Side-chain preferences of a helical minibinder against an ArsR-type domain

A glutamine stood out among the leucines and valines of one target helix, offering hydrogen bonds on a largely nonpolar surface. The target was an HTH arsR-type domain-containing protein from Actinomycetota, and the binder was a two-helix minibinder of 78 residues. All structures and effects on binding described here were computed predictions, presumably reasonable but never measured.

Target sequence: MKTPLYQVKAEFFKTLGHPVRIRVLELLSQREHAVAEMLPEVGVEPANLSQQLAVLRRAGLVTTRKEGSSVYYSLTSPRVAELLRVAREILTGVLSDQIQLLEDLTNSADR

Starting binder sequence: SEEAEEAEAEVQAQIAFLSEFVREQIENFRKEQLEAIEESNGDKLSPEQLALARRHLNRRVAEGLEEMLAFTREKMTQ

Predicted structure:
Amino acid sequence: MKTPLYQVKAEFFKTLGHPVRIRVLELLSQREHAVAEMLPEVGVEPANLSQQLAVLRRAGLVTTRKEGSSVYYSLTSPRVAELLRVAREILTGVLSDQIQLLEDLTNSADR
Amino acid sequence: SEEAEEAEAEVQAQIAFLSEFVREQIENFRKEQLEAIEESNGDKLSPEQLALARRHLNRRVAEGLEEMLAFTREKMTQ
């Protein structure tokens, strides 16, 4: 039986990072990607991906290089990837603790 | 050297921006979780239990933000 908060865990966690931008940063933490490689992984319209990449590039989080007709994106430094990992660990811990508390309170209310 | 100073300044600017980006995402997370508490069945929880849940969320988020800021400060001063 599912808890009332399972939607909070999945959807709110993705929403907090803006799903497309977080997914892009996760892909680029692994290696550089061309836009064509990212499109099937993020599952959004090309214009939406382009908009989110522009946000990340203006922020200095990603950089580009051209190779032929392709533009490849990469993280500007390994420190960006580490900061993202720490941030996600913090958010995951906060979310897990909150879900546990609400479950505990709901069980107490049943009594 | 000038080149080393410029490279360090760029890294520090990127870390500062990432910290602001993360802060904004954590605040959005807080807002969504507060709404979820209000949308959960209030008939199941007393007003005191709902207040407890909100205080717990705010405290945990504040602790996470302090952790993030401390991490960023260390990276920016090294």

That glutamine, target Q98, formed hydrogen bonds with A53 and H56 in the binder's second helix, while the first helix lay along target residues including L61, L83, A87 and L91. Each mutant was made from the working design, the best-ranked sequence up to that point, and its edits were kept only if it ranked higher.

Q14R+Q25L altered the binder's first helix, where Q14 had touched target G60 and hydrogen-bonded to T76, and Q25 had rested against target L16 and G17. The mutant was predicted to perform far worse than the working design. It could not be placed reliably on the target. Loss of the hydrogen bond may have contributed, but neither edit could be blamed alone.

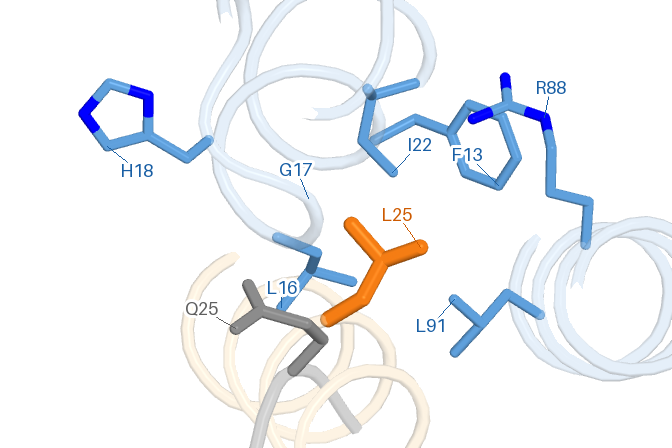
Q25L laid onto the earlier design's pose, with the old side chain gray, the new one orange and target F13, L16, G17, H18, I22, R88 and L91 blue. The close-ups each come from a single predicted structure, whose polar contacts are dashed; the text follows the consensus of the predictions, so the two can differ.

V11E replaced a first-helix valine that had grazed target R79. I judged it neutral for predicted binding. The glutamate formed a salt bridge with R79, and binder F17 shifted from target A59 to F12. The bridge perhaps repaid little more than the cost of removing water from its charges.

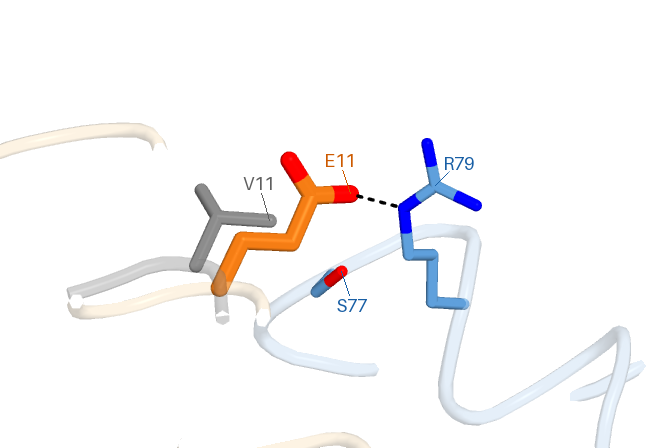
V11E beside target S77 and R79.

A36D+R60M changed a first-helix alanine with no lasting contact and a second-helix arginine that had lain against target V94 and paired with D97. Predicted affinity turned out far lower. No dependable binding geometry emerged. Methionine could not preserve the salt bridge, a plausible cause, although aspartate might also have destabilized the first helix.

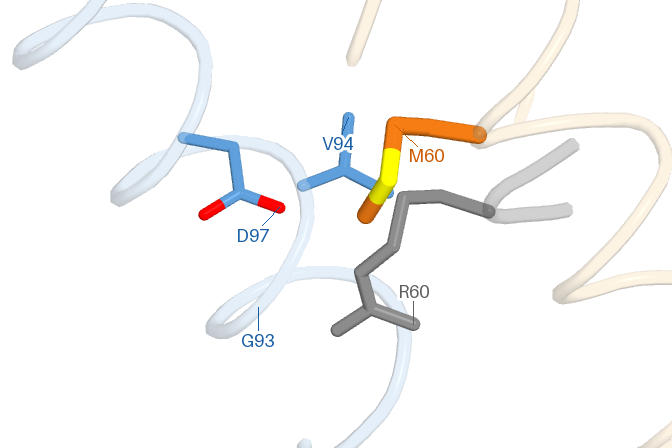
R60M with target G93, V94 and D97.

A53Q+K75R edited the second helix, where A53 had made a backbone hydrogen bond to target Q98 and K75 had brushed target E82. In the predictions, this mutant fared far worse than the working design. Its position on the target was uncertain. A larger residue at 53 may have crowded Q98, though the edits were not tested separately.

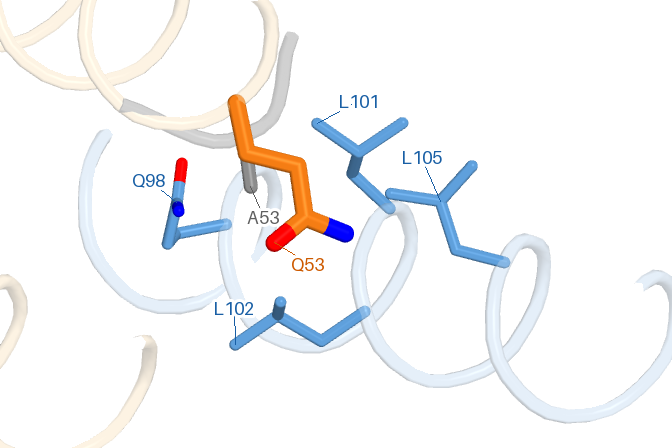
A53Q laid onto the earlier design's pose, with target Q98, L101, L102 and L105.

N41Y replaced an asparagine late in the first helix that had made no consistent contact. I counted it a winner for predicted binding, and it entered the working design. The tyrosine settled against target L5 and L102, and covering these leucines apparently outweighed the contacts lost between binder V22 and target A87 and between binder Q25 and target L16.

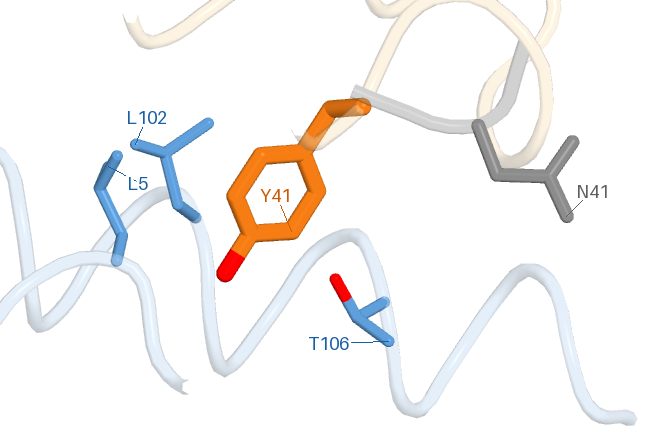
N41Y with target L5, L102 and T106.

L18A+I37V shortened two first-helix residues, of which L18 had contacted target L61 and I37 had skimmed target Q98 and L102. Computed affinity was essentially unchanged. A18 met target V80, V37 met target L102, and binder E8 and I15 engaged target R79. These gains may have offset contacts lost by binder L57 and M68.

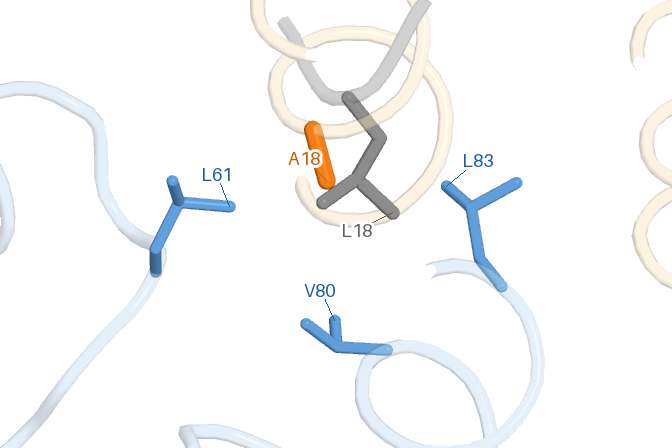
L18A with target L61, V80 and L83.

G64L added a side chain to a second-helix position that had scarcely reached target I90. Its modelled performance was worse than that of the working design. The leucine contacted target I90 and L91, but binder M68 lost I90 and binder L57 lost its backbone hydrogen bond to target Q98. The added bulk probably hindered the helix's close approach.

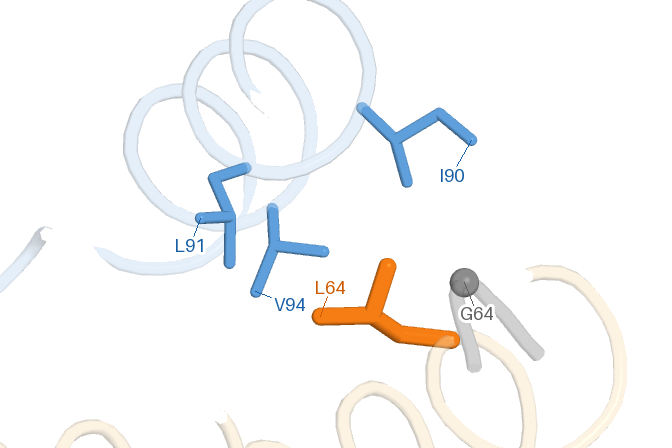
G64L with target I90, L91 and V94.

I26F+S40E changed the first helix, where I26 had leaned on target L91 and S40 had lightly touched target L5. I rated the pair a predicted winner, and both edits were carried forward. F26 spanned target I90 and L91, whereas E40 sat near the like charge of target E11. The ring seemed the likelier source of the gain, but no mutant isolated it.

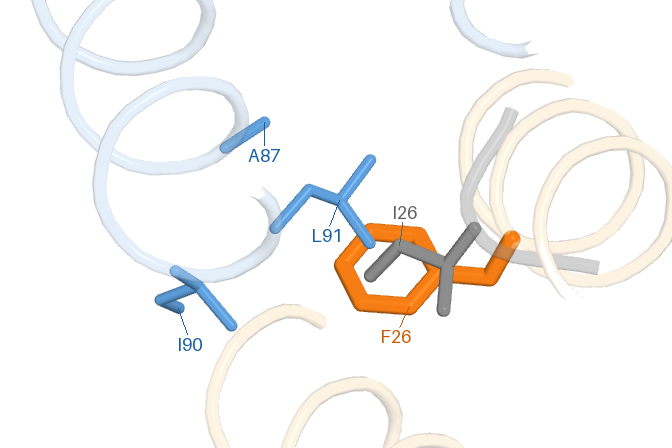
I26F with target A87, I90 and L91.

F17M removed a first-helix ring that had rested on target R58 and A59. Expected affinity stayed about level, so F17 remained. Methionine kept the A59 contact, suggesting that a flexible nonpolar chain sufficed in this setting.

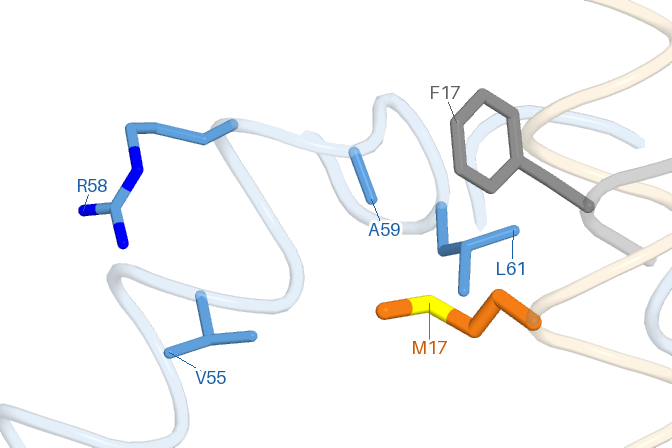
F17M with target V55, R58, A59 and L61.

Q33K replaced a first-helix glutamine in marginal contact with target T15 and L95. The mutant was predicted to perform on par with the working design. Lysine lay against L95, presumably through its hydrocarbon stem, but gained no salt bridge.

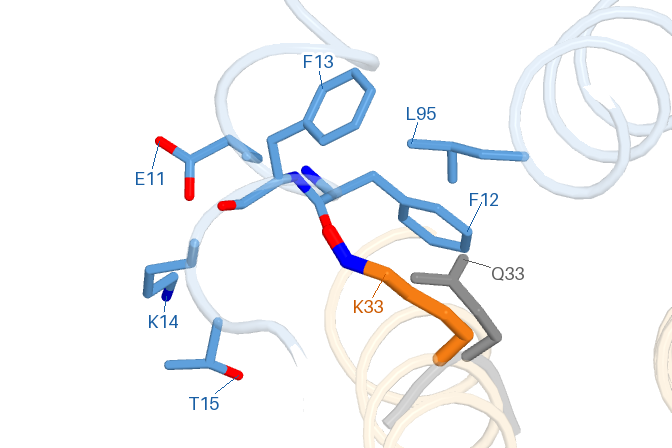
Q33K with target E11, F12, F13, K14, T15 and L95.

V22F enlarged a first-helix valine that no longer had a steady partner on the target. I called it a winner for modelled binding, and it joined the working design. The ring reached target L83 and A87, while binder F17 gained target V55 and L61 and binder F21 gained target I22. It probably filled a gap and helped seat its neighbours.

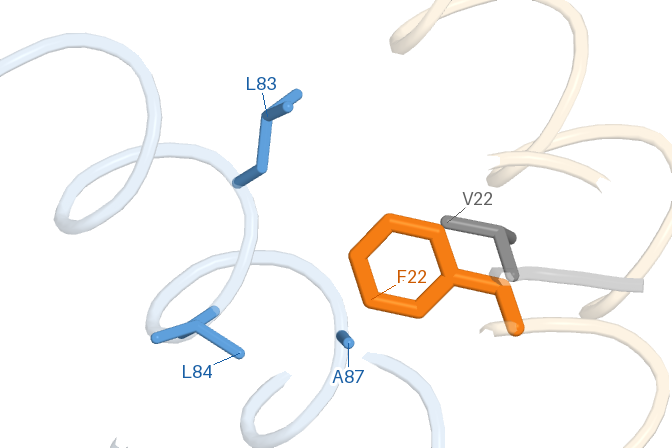
V22F with target L83, L84 and A87.

M68I altered a second-helix methionine that had stretched across target L83, V86, A87 and I90. Predicted affinity came out much the same. Isoleucine retained only V86 and A87, but binder F17 reached target L56 and binder E32 hydrogen-bonded to the backbone of target G17, possibly compensating.

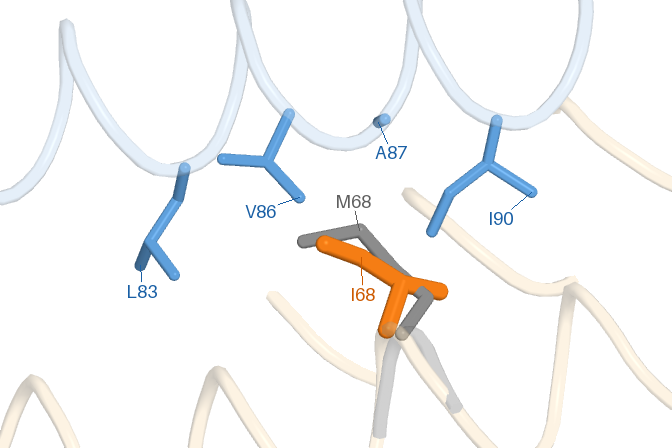
M68I with target L83, V86, A87 and I90.

Q49I replaced a second-helix glutamine lying against target L105. Its computed performance matched that of the working design. Isoleucine held the same leucine while binder L45 lost it, so the edit seemed mainly to redistribute the packing.

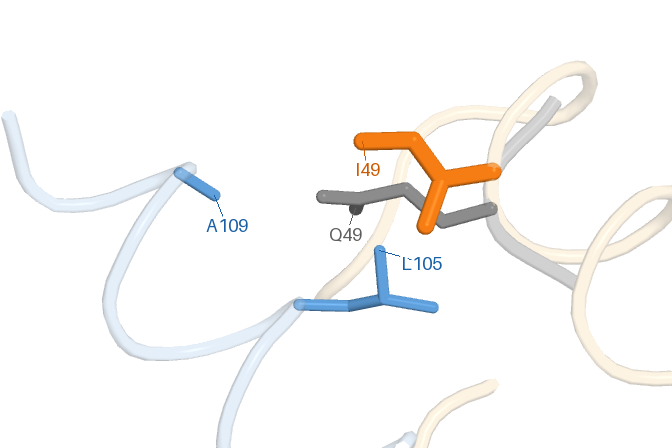
Q49I with target L105 and A109.

L45F changed a leucine in the binder's connecting loop that had also contacted target L105. I considered it neutral for predicted binding. The ring covered both target L102 and L105, and the contacts did not explain why this brought no benefit.

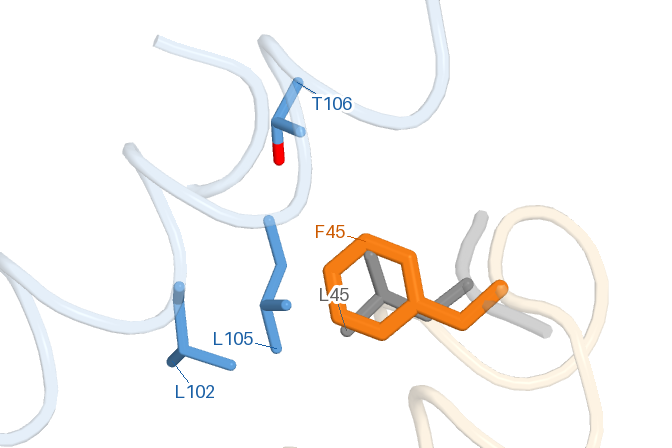
L45F with target L102, L105 and T106.

Q25Y+K44D edited the first helix, where Q25 now touched target I22 and K44 had no regular contact. Modelled affinity turned out higher, and both edits were kept. Y25 lay among target H18, I22, A87 and L91, while D44 only just reached target K2 and A109. The broad ring plausibly helped by bridging separate target segments, although aspartate near a lysine could also have contributed.

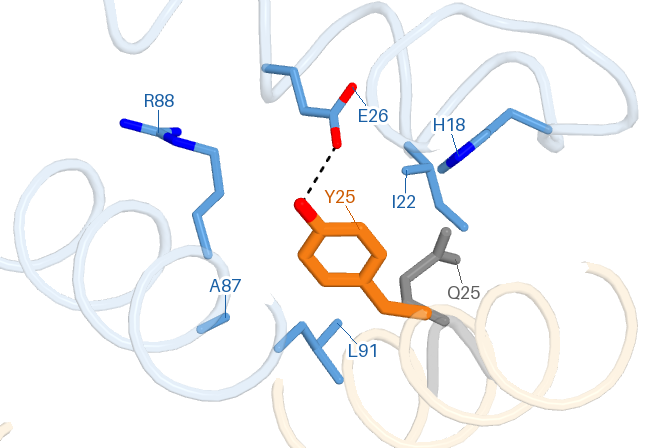
Q25Y with target H18, I22, E26, A87, R88 and L91.

N28L+Q33V removed two first-helix amides, N28 having contacted target P19 and Q33 having grazed target F12 and L95. The mutant was expected to bind about as well as the working design. L28 met target F12 and P19, V33 met target L95, and neighbouring residues added packing. Extra nonpolar contact here apparently counted for little.

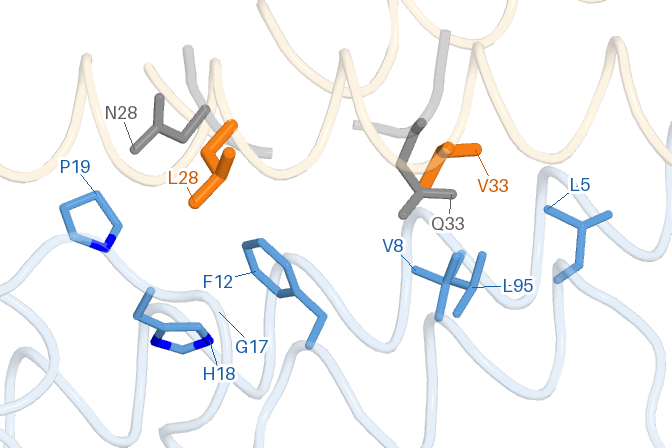
N28L+Q33V with target L5, V8, F12, G17, H18, P19 and L95.

Q33N shortened the same glutamine at the fringe of target F12 and L95. I judged it neutral for computed binding. Asparagine kept only a faint contact with L95, consistent with a position on which little depended.

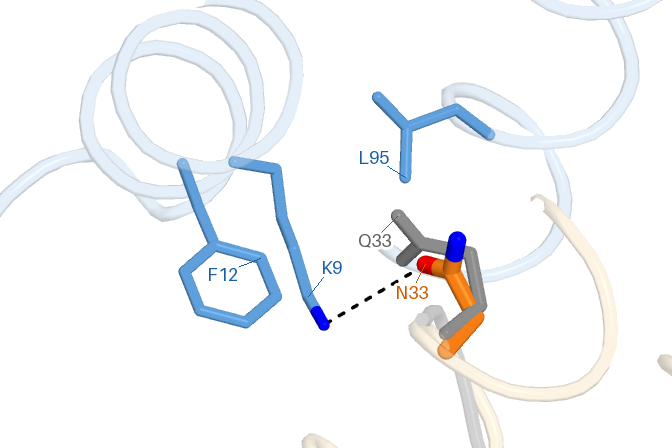
Q33N with target K9, F12 and L95.

F21M replaced a first-helix ring that had contacted target R21, I22, L25 and L84. Predicted affinity proved higher, and the edit was retained. Methionine kept I22 and L25, and binder F22 gained contact with target I22. The slimmer, flexible chain may have let the adjacent ring settle more closely.

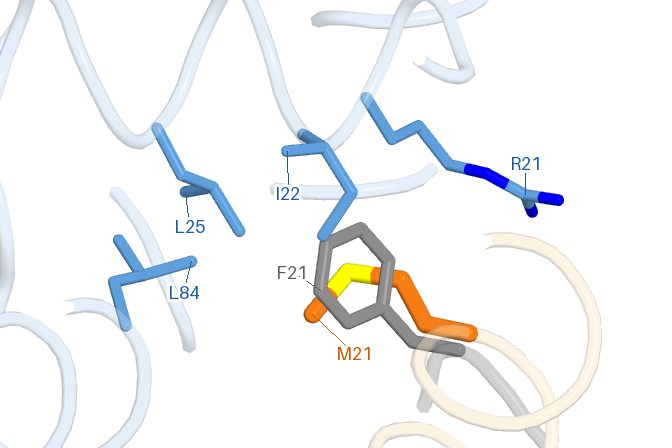
F21M with target R21, I22, L25 and L84.

This mutant was the best of the series. It carried F21M+V22F+Q25Y+I26F+S40E+N41Y+K44D, had a confidently modelled interface and ranked far above the starting design in predicted binding.

Final binder sequence: SEEAEEAEAEVQAQIAFLSEMFREYFENFRKEQLEAIEEEYGDDLSPEQLALARRHLNRRVAEGLEEMLAFTREKMTQ

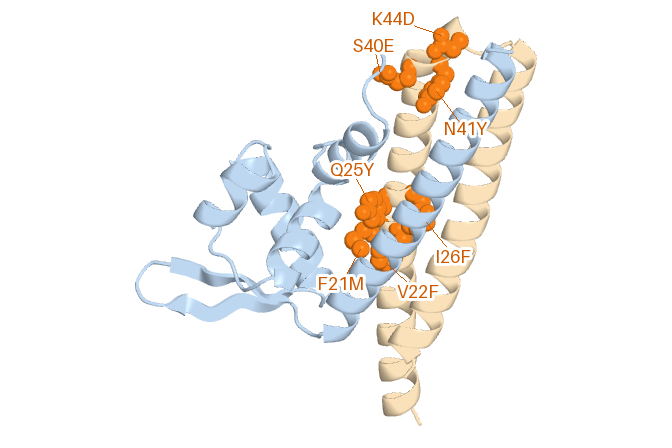
The whole final complex, with the target pale blue, the binder pale orange and side chains differing from the start as orange spheres.

Overall, the predictions favored a first helix with a broad, largely aromatic face. Binder F22, Y25, F26 and F29 covered the target surface around I22, L83, A87, I90 and L91, although Y25 and F26 were each introduced alongside another edit. Next to these rings, position 21 favored methionine over phenylalanine, while position 17 accepted either when tested. Near the helix's end, binder Y41 covered target L5 and L102, and binder D44 formed a salt bridge with target K2 in the final complex.

On the second helix, the predictions favored keeping the original arrangement: small A53 with H56 and L57 at target Q98, positively charged R60 at target D97, and nonpolar M68 and F71 over target L83 and V86. They disfavored leucine in place of binder G64 and strongly disfavored the pairs Q14R+Q25L, A36D+R60M and A53Q+K75R. Edits at binder positions 11, 28, 33, 45 and 49 offered no advantage, even when they added contacts. Larger side chains seemed to improve predicted binding where they reached uncovered nonpolar surface and left the polar contacts at target D97 and Q98 intact.